Mutating an antibody Fv against an acyl carrier protein

The target was an acyl carrier protein from an unclassified Kitasatospora.

Target sequence: MATTTEHGPVVADIIGIFADILDADGEISPDSDFFESGGNSVLAGVLVAKLQKAFQAKVTIREVFAASTPAQLADVVVARAAAPR

Starting Fv, with heavy chain (HC) and light chain (LC) each numbered sequentially: VH: QVQLVQSGAEVKKPGASVKVSCKASGYTSTEYYIHWVRQAPGQRLEWMGWIYTPYGKTRYSQKFQDRVTITRDTSTTTAYMELSSLRSEDTAVYYCALVLVGRDGERFDIWGQGTMVTVSS VL: DIVMTQSPDSLAVSLGERATINCKSSQSLDIGGIKLKETAWYQQKPGQPPNLLIYWVDKLASGVPDRFSGSGSGTDFTLTISSLQAEDVAVYYCHQDFLDLSTFGGGTKVEIK

This is the structural model for those sequences.
Amino acid sequence: MATTTEHGPVVADIIGIFADILDADGEISPDSDFFESGGNSVLAGVLVAKLQKAFQAKVTIREVFAASTPAQLADVVVARAAAPR
Amino acid sequence: QVQLVQSGAEVKKPGASVKVSCKASGYTSTEYYIHWVRQAPGQRLEWMGWIYTPYGKTRYSQKFQDRVTITRDTSTTTAYMELSSLRSEDTAVYYCALVLVGRDGERFDIWGQGTMVTVSS
Amino acid sequence: DIVMTQSPDSLAVSLGERATINCKSSQSLDIGGIKLKETAWYQQKPGQPPNLLIYWVDKLASGVPDRFSGSGSGTDFTLTISSLQAEDVAVYYCHQDFLDLSTFGGGTKVEIK
Repeated sequence: MATTTEHGPVVADIIGIFADILDADGEISPDSDFFESGGNSVLAGVLVAKLQKAFQAKVTIREVFAASTPAQLADVVVARAAAPR
Repeated sequence: QVQLVQSGAEVKKPGASVKVSCKASGYTSTEYYIHWVRQAPGQRLEWMGWIYTPYGKTRYSQKFQDRVTITRDTSTTTAYMELSSLRSEDTAVYYCALVLVGRDGERFDIWGQGTMVTVSS
Repeated sequence: DIVMTQSPDSLAVSLGERATINCKSSQSLDIGGIKLKETAWYQQKPGQPPNLLIYWVDKLASGVPDRFSGSGSGTDFTLTISSLQAEDVAVYYCHQDFLDLSTFGGGTKVEIK
């Protein structure tokens, strides 16, 4: 039994961002690892900046290393919006 | 409110291993980082590594990477740091720290009370 | 690993006066012209774990008095205590987590003159 997910549109947006940064249109899935797909520390910095702009969320570079797929990063973005103070 | 409670003090002999636990309580999200930081008496803080608990991903300081292992058990919300091949210079207080990012992007650090590990012959 | 070098090692300041602590990183904490601002400052009193004061270079952590401030960019970062209070006697550490690794500075002991 599946619960409602609000990650689908966020995952899709992040897939697009990965594909743009990595020049990999059509090759990125929700489970594509940023670094295994050709990313590096410099491009991770670019990714952080694009995520901050796209989602108004202060995603750290450490979070990219820890949650390096579109599905995982979507979890970070959504969880931040839901985090208790 | 969130708390980190660490296991008790340990006395070890050179060559042994130590495993320190760090239990998080009062937090309902499973998405957090646990850092391990040590401090020898009178010395500076030294970062050892982190774990991102949902996926178990780790990174280690170059100094410790050959001897440290950080793990977690999500069912008990507990992180572990194991340091092997202990020497006298590993005598230190070992801290765990949890880094949270709040709804508006605010950062919060929660630190454990520290665990004294003494390595002596 | 990025080395964080603090100065001075110790600092004696009269009550109510300004204390300034500097921290220099061994490499720029910018990537491709993007300033990631992944530095922090911690306060530590004897027998206690560290306490976060400043994150992202200049953002004041919750509950921290506004006499604390941070600044800097590139390789040079500063913690300022505008008017030193008795409870500010502590050791202060700068910290970076620019990439996937993290390091602390050597610490600066602040005392009342």

Every structure and binding effect described here was computed rather than measured.

The first design made LC L36V in CDR-L1, where leucine only grazed the target's Gly45, Val48 and Ile61. The variant was predicted to bind tighter than the starting Fv, so the mutation was kept. Valine settled against target Ile61, suggesting that a compact hydrophobic side chain suited this helical surface.

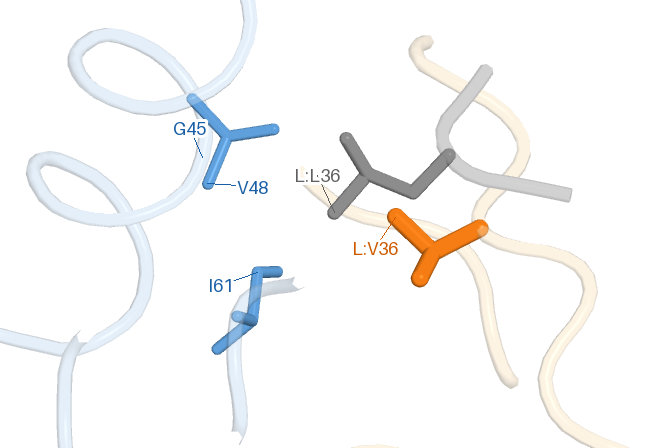
LC L36V near target Gly45, Val48 and Ile61, with the old side chain gray, the new one orange and target residues blue. The close-ups each come from a single predicted structure, whose polar contacts are dashed; the text follows the consensus of the predictions, so the two can differ.

HC Y55V replaced a CDR-H2 tyrosine that lay against target Gln72 and hydrogen bonded to its backbone and to Asp75. Introducing it brought a steep decline in predicted binding. No reliable pose emerged, probably because valine has neither the reach nor the hydroxyl for those bonds.

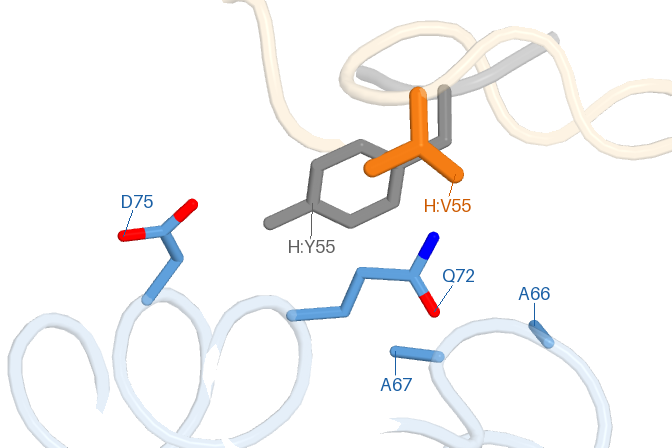
HC Y55V with target Ala66, Ala67, Gln72 and Asp75.

Next came HC R59Y/R103L. HC Arg59 in CDR-H2 brushed target Phe65, while HC Arg103 in CDR-H3 touched target Ala81 and Ala83 and hydrogen bonded to the Ala81 backbone. The pair made the modelled binder stick far less tightly. Without a dependable pose, neither mutation could be singled out.

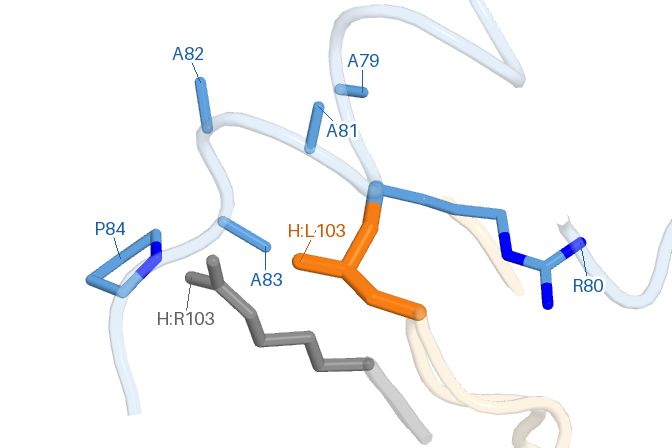
HC R103L with target residues Ala79 through Pro84.

HC R103P changed only the arginine that touched target Ala81 and Ala83. Set against the best design so far, this variant was a stronger predicted binder, and it was carried forward. Proline retained the Ala83 contact without the hydrogen bond, so that bond was evidently dispensable. Its ring may have steadied CDR-H3.

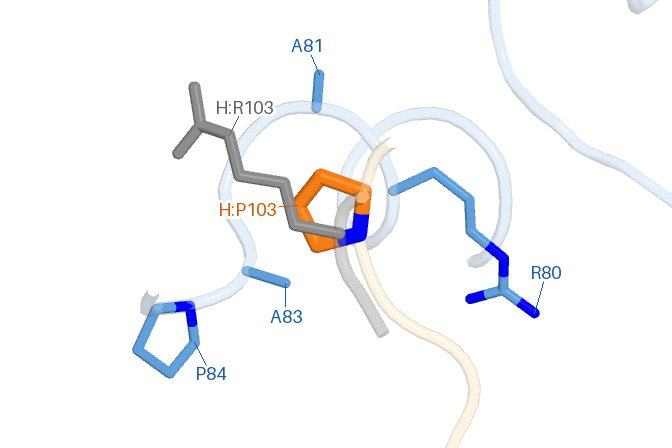
HC R103P with target Arg80, Ala81, Ala83 and Pro84.

HC D104A altered the neighboring aspartate, which shared a backbone hydrogen bond with target Lys58. The computed complex was likely looser than with the best design so far. Alanine made no lasting contact, and LC Ile34 lost touch with target Gly45. Since alanine can also form backbone bonds, a change in loop shape may have been responsible.

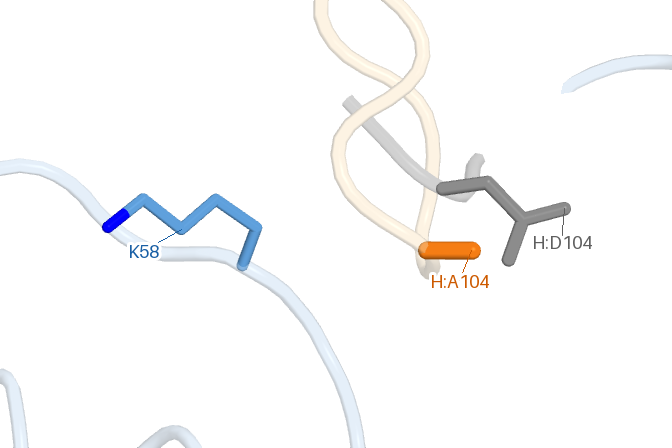
HC D104A with target Lys58.

HC V99S changed a CDR-H3 valine that had no consistent contact with the target. The variant was predicted to bind much more weakly than the best design so far. It gave no trustworthy pose, and the contacts did not explain why.

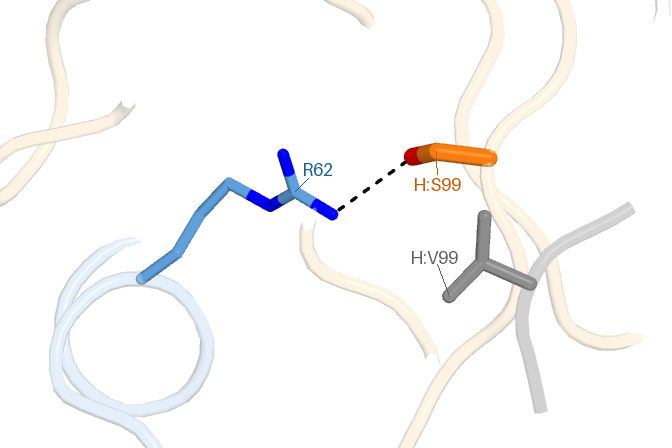
HC V99S with target Arg62.

The next design was HC Y33F/V99S/V101I/G102L. HC Tyr33 in CDR-H1 rested on target Arg62, Glu63 and Ala66 and hydrogen bonded to Arg62. HC Val99 had no stable contact, HC Val101 lay against target Arg80 with a backbone hydrogen bond, and HC Gly102 skimmed that same arginine. Together the mutations improved predicted binding, and all were kept.

HC Phe33 covered the same patch without a hydroxyl, and HC Ser99 just reached target Arg62. HC Ile101 leaned on target Arg80, which HC Leu102 touched lightly. No single mutation could take the credit, but the serine that had been so costly alone was tolerated here, suggesting that its effect depended on its neighbors.

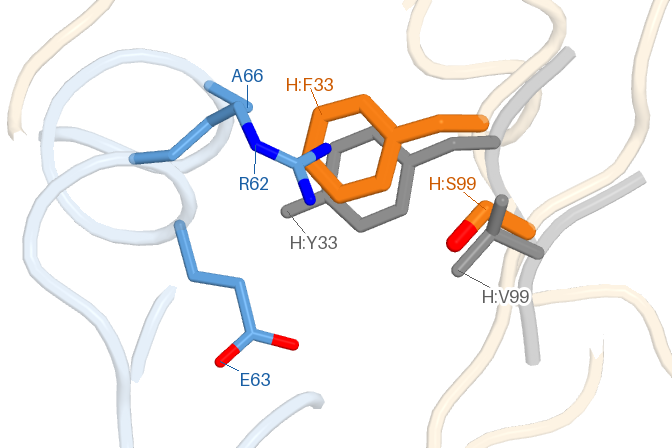
HC Y33F/V99S with target Arg62, Glu63 and Ala66.

LC D97E lengthened a CDR-L3 aspartate that sat against target Arg62 and formed a salt bridge with it. The binder was predicted to stick about as well as before, and the aspartate stayed. Glutamate preserved the bridge, so charge seemed to matter more than length.

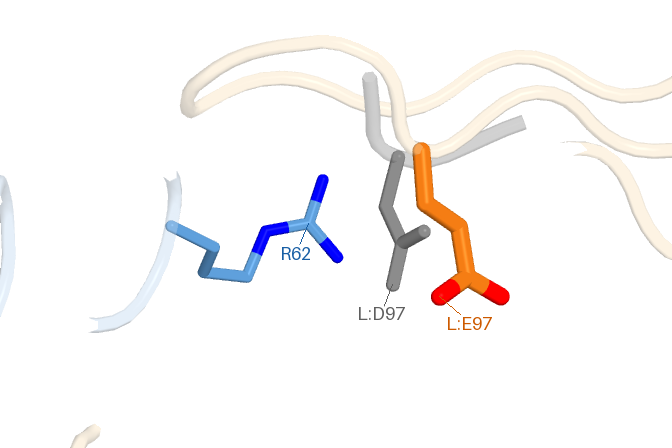
LC D97E with target Arg62.

HC H35Y/W50E/K57F was then combined with LC D100Y. HC His35 in CDR-H1 grazed target Arg62, and HC Trp50 in CDR-H2 covered target Arg62, Phe65 and Ala66. HC Lys57 touched target Ala66 and hydrogen bonded to the Phe65 backbone, while LC Asp100 rested on Phe65. This variant was a far weaker predicted binder than the best design so far. No convincing pose was found. Losing both the tryptophan's broad surface and the lysine's hydrogen bond may have hurt, though the effects could not be separated.

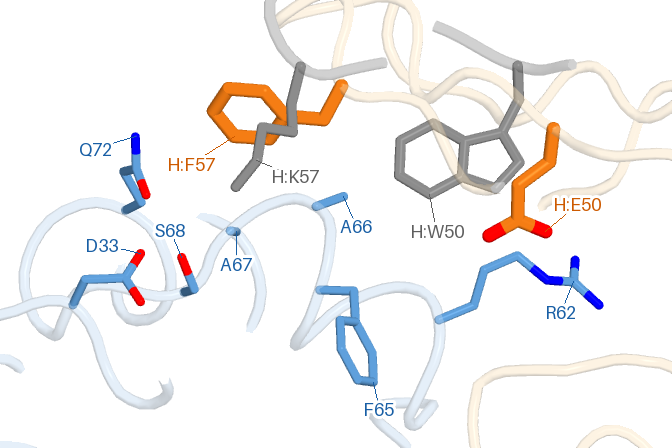
HC W50E/K57F with target Asp33, Arg62, Phe65, Ala66, Ala67, Ser68 and Gln72.

HC H35D/D104G replaced the histidine at the edge of target Arg62 and the CDR-H3 aspartate, which by now had no persistent contact. The modelled complex was likely tighter, and this became the best design so far. HC Asp35 formed a salt bridge with target Arg62, which HC Trp50 no longer touched. HC Gly104 brushed target Arg80, while HC Ile101 gained a backbone hydrogen bond to Arg80 and contact with target Lys58. The added charge pairing was a plausible cause, but glycine may also have let the loop settle.

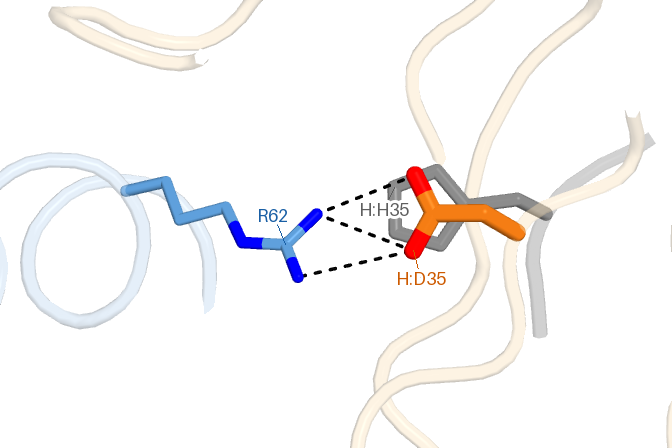
HC H35D with target Arg62.

In HC W50M/S99W, the outgoing tryptophan had rested on target Ala66, and the serine had come to hydrogen bond with target Arg62. The variant was predicted to bind far more weakly than the best design so far. HC Met50 touched target Arg62 instead of Ala66, and HC Trp99 pressed against target Thr60 and Arg62 without the hydrogen bond. Bulk around this arginine was apparently a poor substitute for a polar partner, though either mutation could have been responsible.

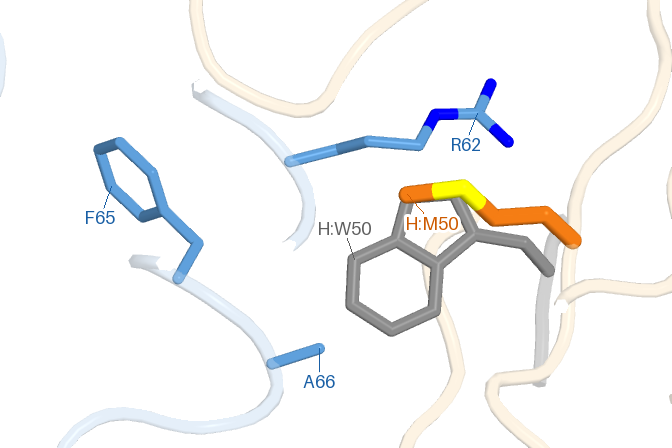
HC W50M with target Arg62, Phe65 and Ala66.

HC E31S/D35H/S99W/G104N followed. HC Glu31 in CDR-H1 had skimmed target Asp75 and Ala79, and HC Gly104 had skimmed target Arg80. HC Asp35 and HC Ser99 had held target Arg62 by salt bridge and hydrogen bond, respectively. Predicted binding declined. HC His35 merely lay against the arginine, the other new residues made no lasting contact, and HC Tyr55 lost its bond to the target's Gln72 backbone. Stripping polar partners from Arg62 probably contributed.

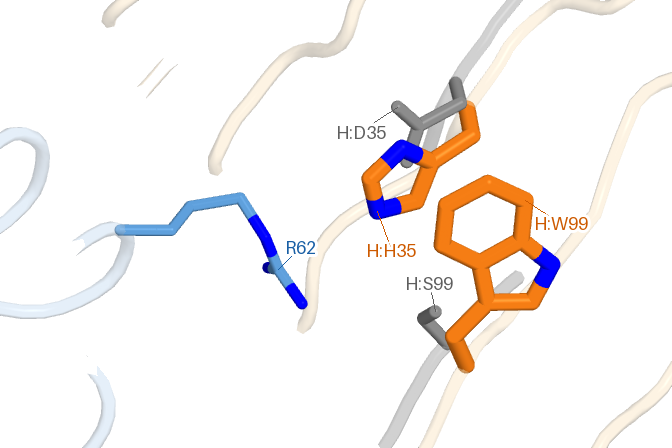
HC D35H/S99W with target Arg62.

HC K57E reversed the charge of the lysine that touched target Ala66 and hydrogen bonded to the Phe65 backbone. It made the binder stick much less tightly in the prediction. The pose shifted, glutamate found no steady partner, and HC Tyr55 and HC Ile101 lost contacts too. Lysine can donate a hydrogen bond to a backbone carbonyl and glutamate cannot, so the mutation likely removed an anchor.

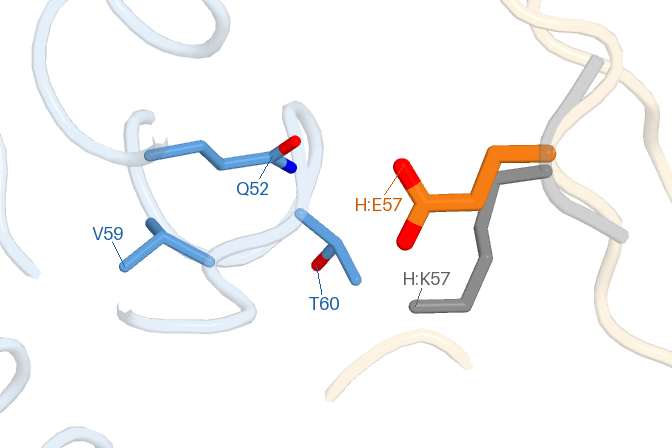
HC K57E with target Gln52, Val59 and Thr60, the earlier binder overlaid on the variant's pose.

HC F33W enlarged the ring resting on target Arg62, Glu63 and Ala66. Against the best design so far, the variant was a weaker predicted binder. Tryptophan touched the same residues, so the contacts offered no clear explanation, although the larger ring may have fitted less comfortably.

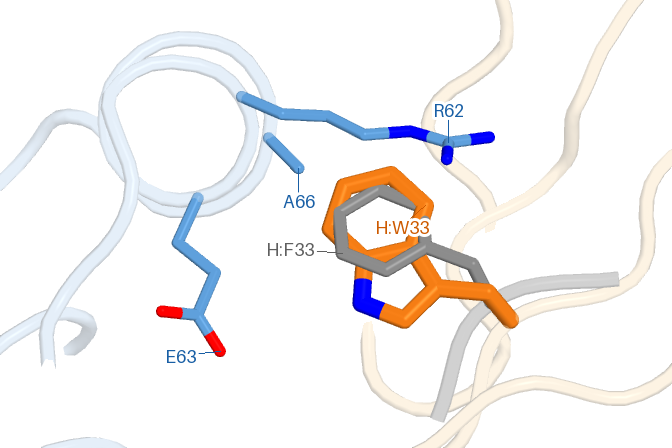
HC F33W with target Arg62, Glu63 and Ala66.

HC I101H was paired with LC I31W/I34F/V36M. HC Ile101 had touched target Lys58 and Arg80, with a backbone hydrogen bond to the latter. In CDR-L1, LC Ile31 had covered target Ser41 and Val42, LC Ile34 target Gly45 and Ala49, and LC Val36 target Ile61. The predicted complex was likely looser than with the best design so far.

HC His101 kept only its packing on target Arg80, and LC Trp31 barely reached target Ser41 and Gly45. LC Phe34 added target Val46 and LC Met36 stayed on target Ile61, but a salt bridge between LC Glu38 and target Lys58 disappeared. The bulkier set may have fitted these helices less snugly.

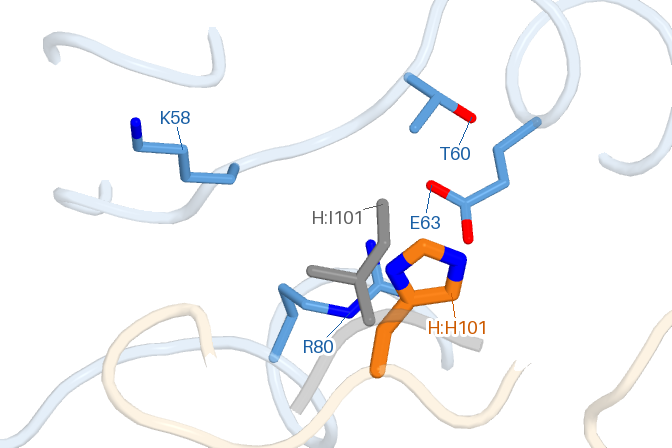
HC I101H with target Lys58, Thr60, Glu63 and Arg80.

HC G105K came with LC I31T/D97S/L99K. HC Gly105 in CDR-H3 had grazed target Lys58, and LC Ile31 had covered target Ser41 and Val42. In CDR-L3, LC Asp97 had formed its salt bridge with target Arg62, and LC Leu99 had touched target Ser41 and Ile61. The variant was predicted to bind more weakly than the best design so far.

LC Ser97 lost the arginine, LC Lys99 kept only target Ser41, and LC Thr31 made only glancing contacts. HC Lys105 lay against the like-charged target Lys58. The lost bridge, reduced hydrophobic packing and charge repulsion could each have contributed.

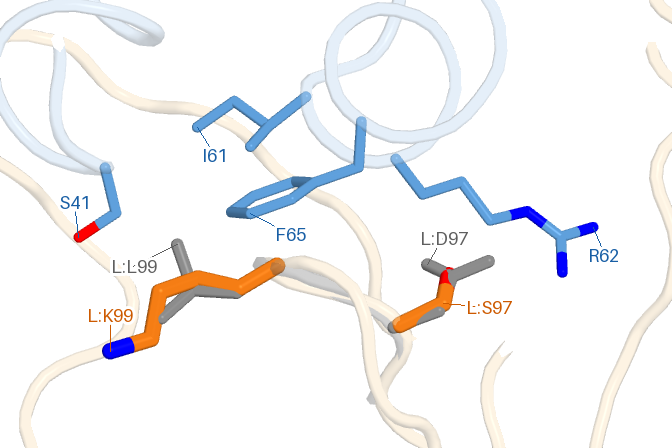
LC D97S/L99K with target Ser41, Ile61, Arg62 and Phe65.

The best design overall carried HC Y33F/H35D/V99S/V101I/G102L/R103P/D104G and LC L36V. It was predicted to bind far better than the starting Fv, with a confidently modelled interface.

Final sequence: VH: QVQLVQSGAEVKKPGASVKVSCKASGYTSTEYFIDWVRQAPGQRLEWMGWIYTPYGKTRYSQKFQDRVTITRDTSTTTAYMELSSLRSEDTAVYYCALSLILPGGERFDIWGQGTMVTVSS VL: DIVMTQSPDSLAVSLGERATINCKSSQSLDIGGIKVKETAWYQQKPGQPPNLLIYWVDKLASGVPDRFSGSGSGTDFTLTISSLQAEDVAVYYCHQDFLDLSTFGGGTKVEIK

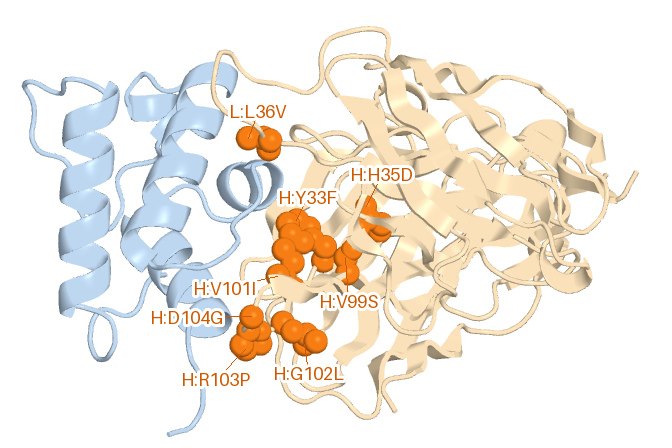
The final complex, with the target pale blue, the binder pale orange and side chains that differ from the start as orange spheres.

For this target, the predictions favored surrounding Arg62 with acidic and small polar partners: aspartate at HC 35, aspartate or glutamate at LC 97 and, with suitable neighbors, serine at HC 99. The helix running through target Ala66 took aromatic cover from HC Phe33, Trp50 and Tyr52. Hydrogen bonds from HC Lys57 to the target's Phe65 backbone, and from HC Tyr55 to target Gln72 and Asp75, appeared especially important.

Elsewhere, the models favored aliphatic side chains at LC 31, 34, 36 and 99 against target Ser41, Val42, Gly45, Ala49 and Ile61. They placed HC Ile101 against target Lys58 and Arg80, with proline favored at HC 103 and LC Glu38 pairing with Lys58. They argued against valine at HC 55, an acid at HC 57 and tryptophan at HC 33. More tentatively, since these mutations came in groups, they disfavored tryptophan at HC 99, a bulkier CDR-L1 and taking acidic partners away from target Arg62.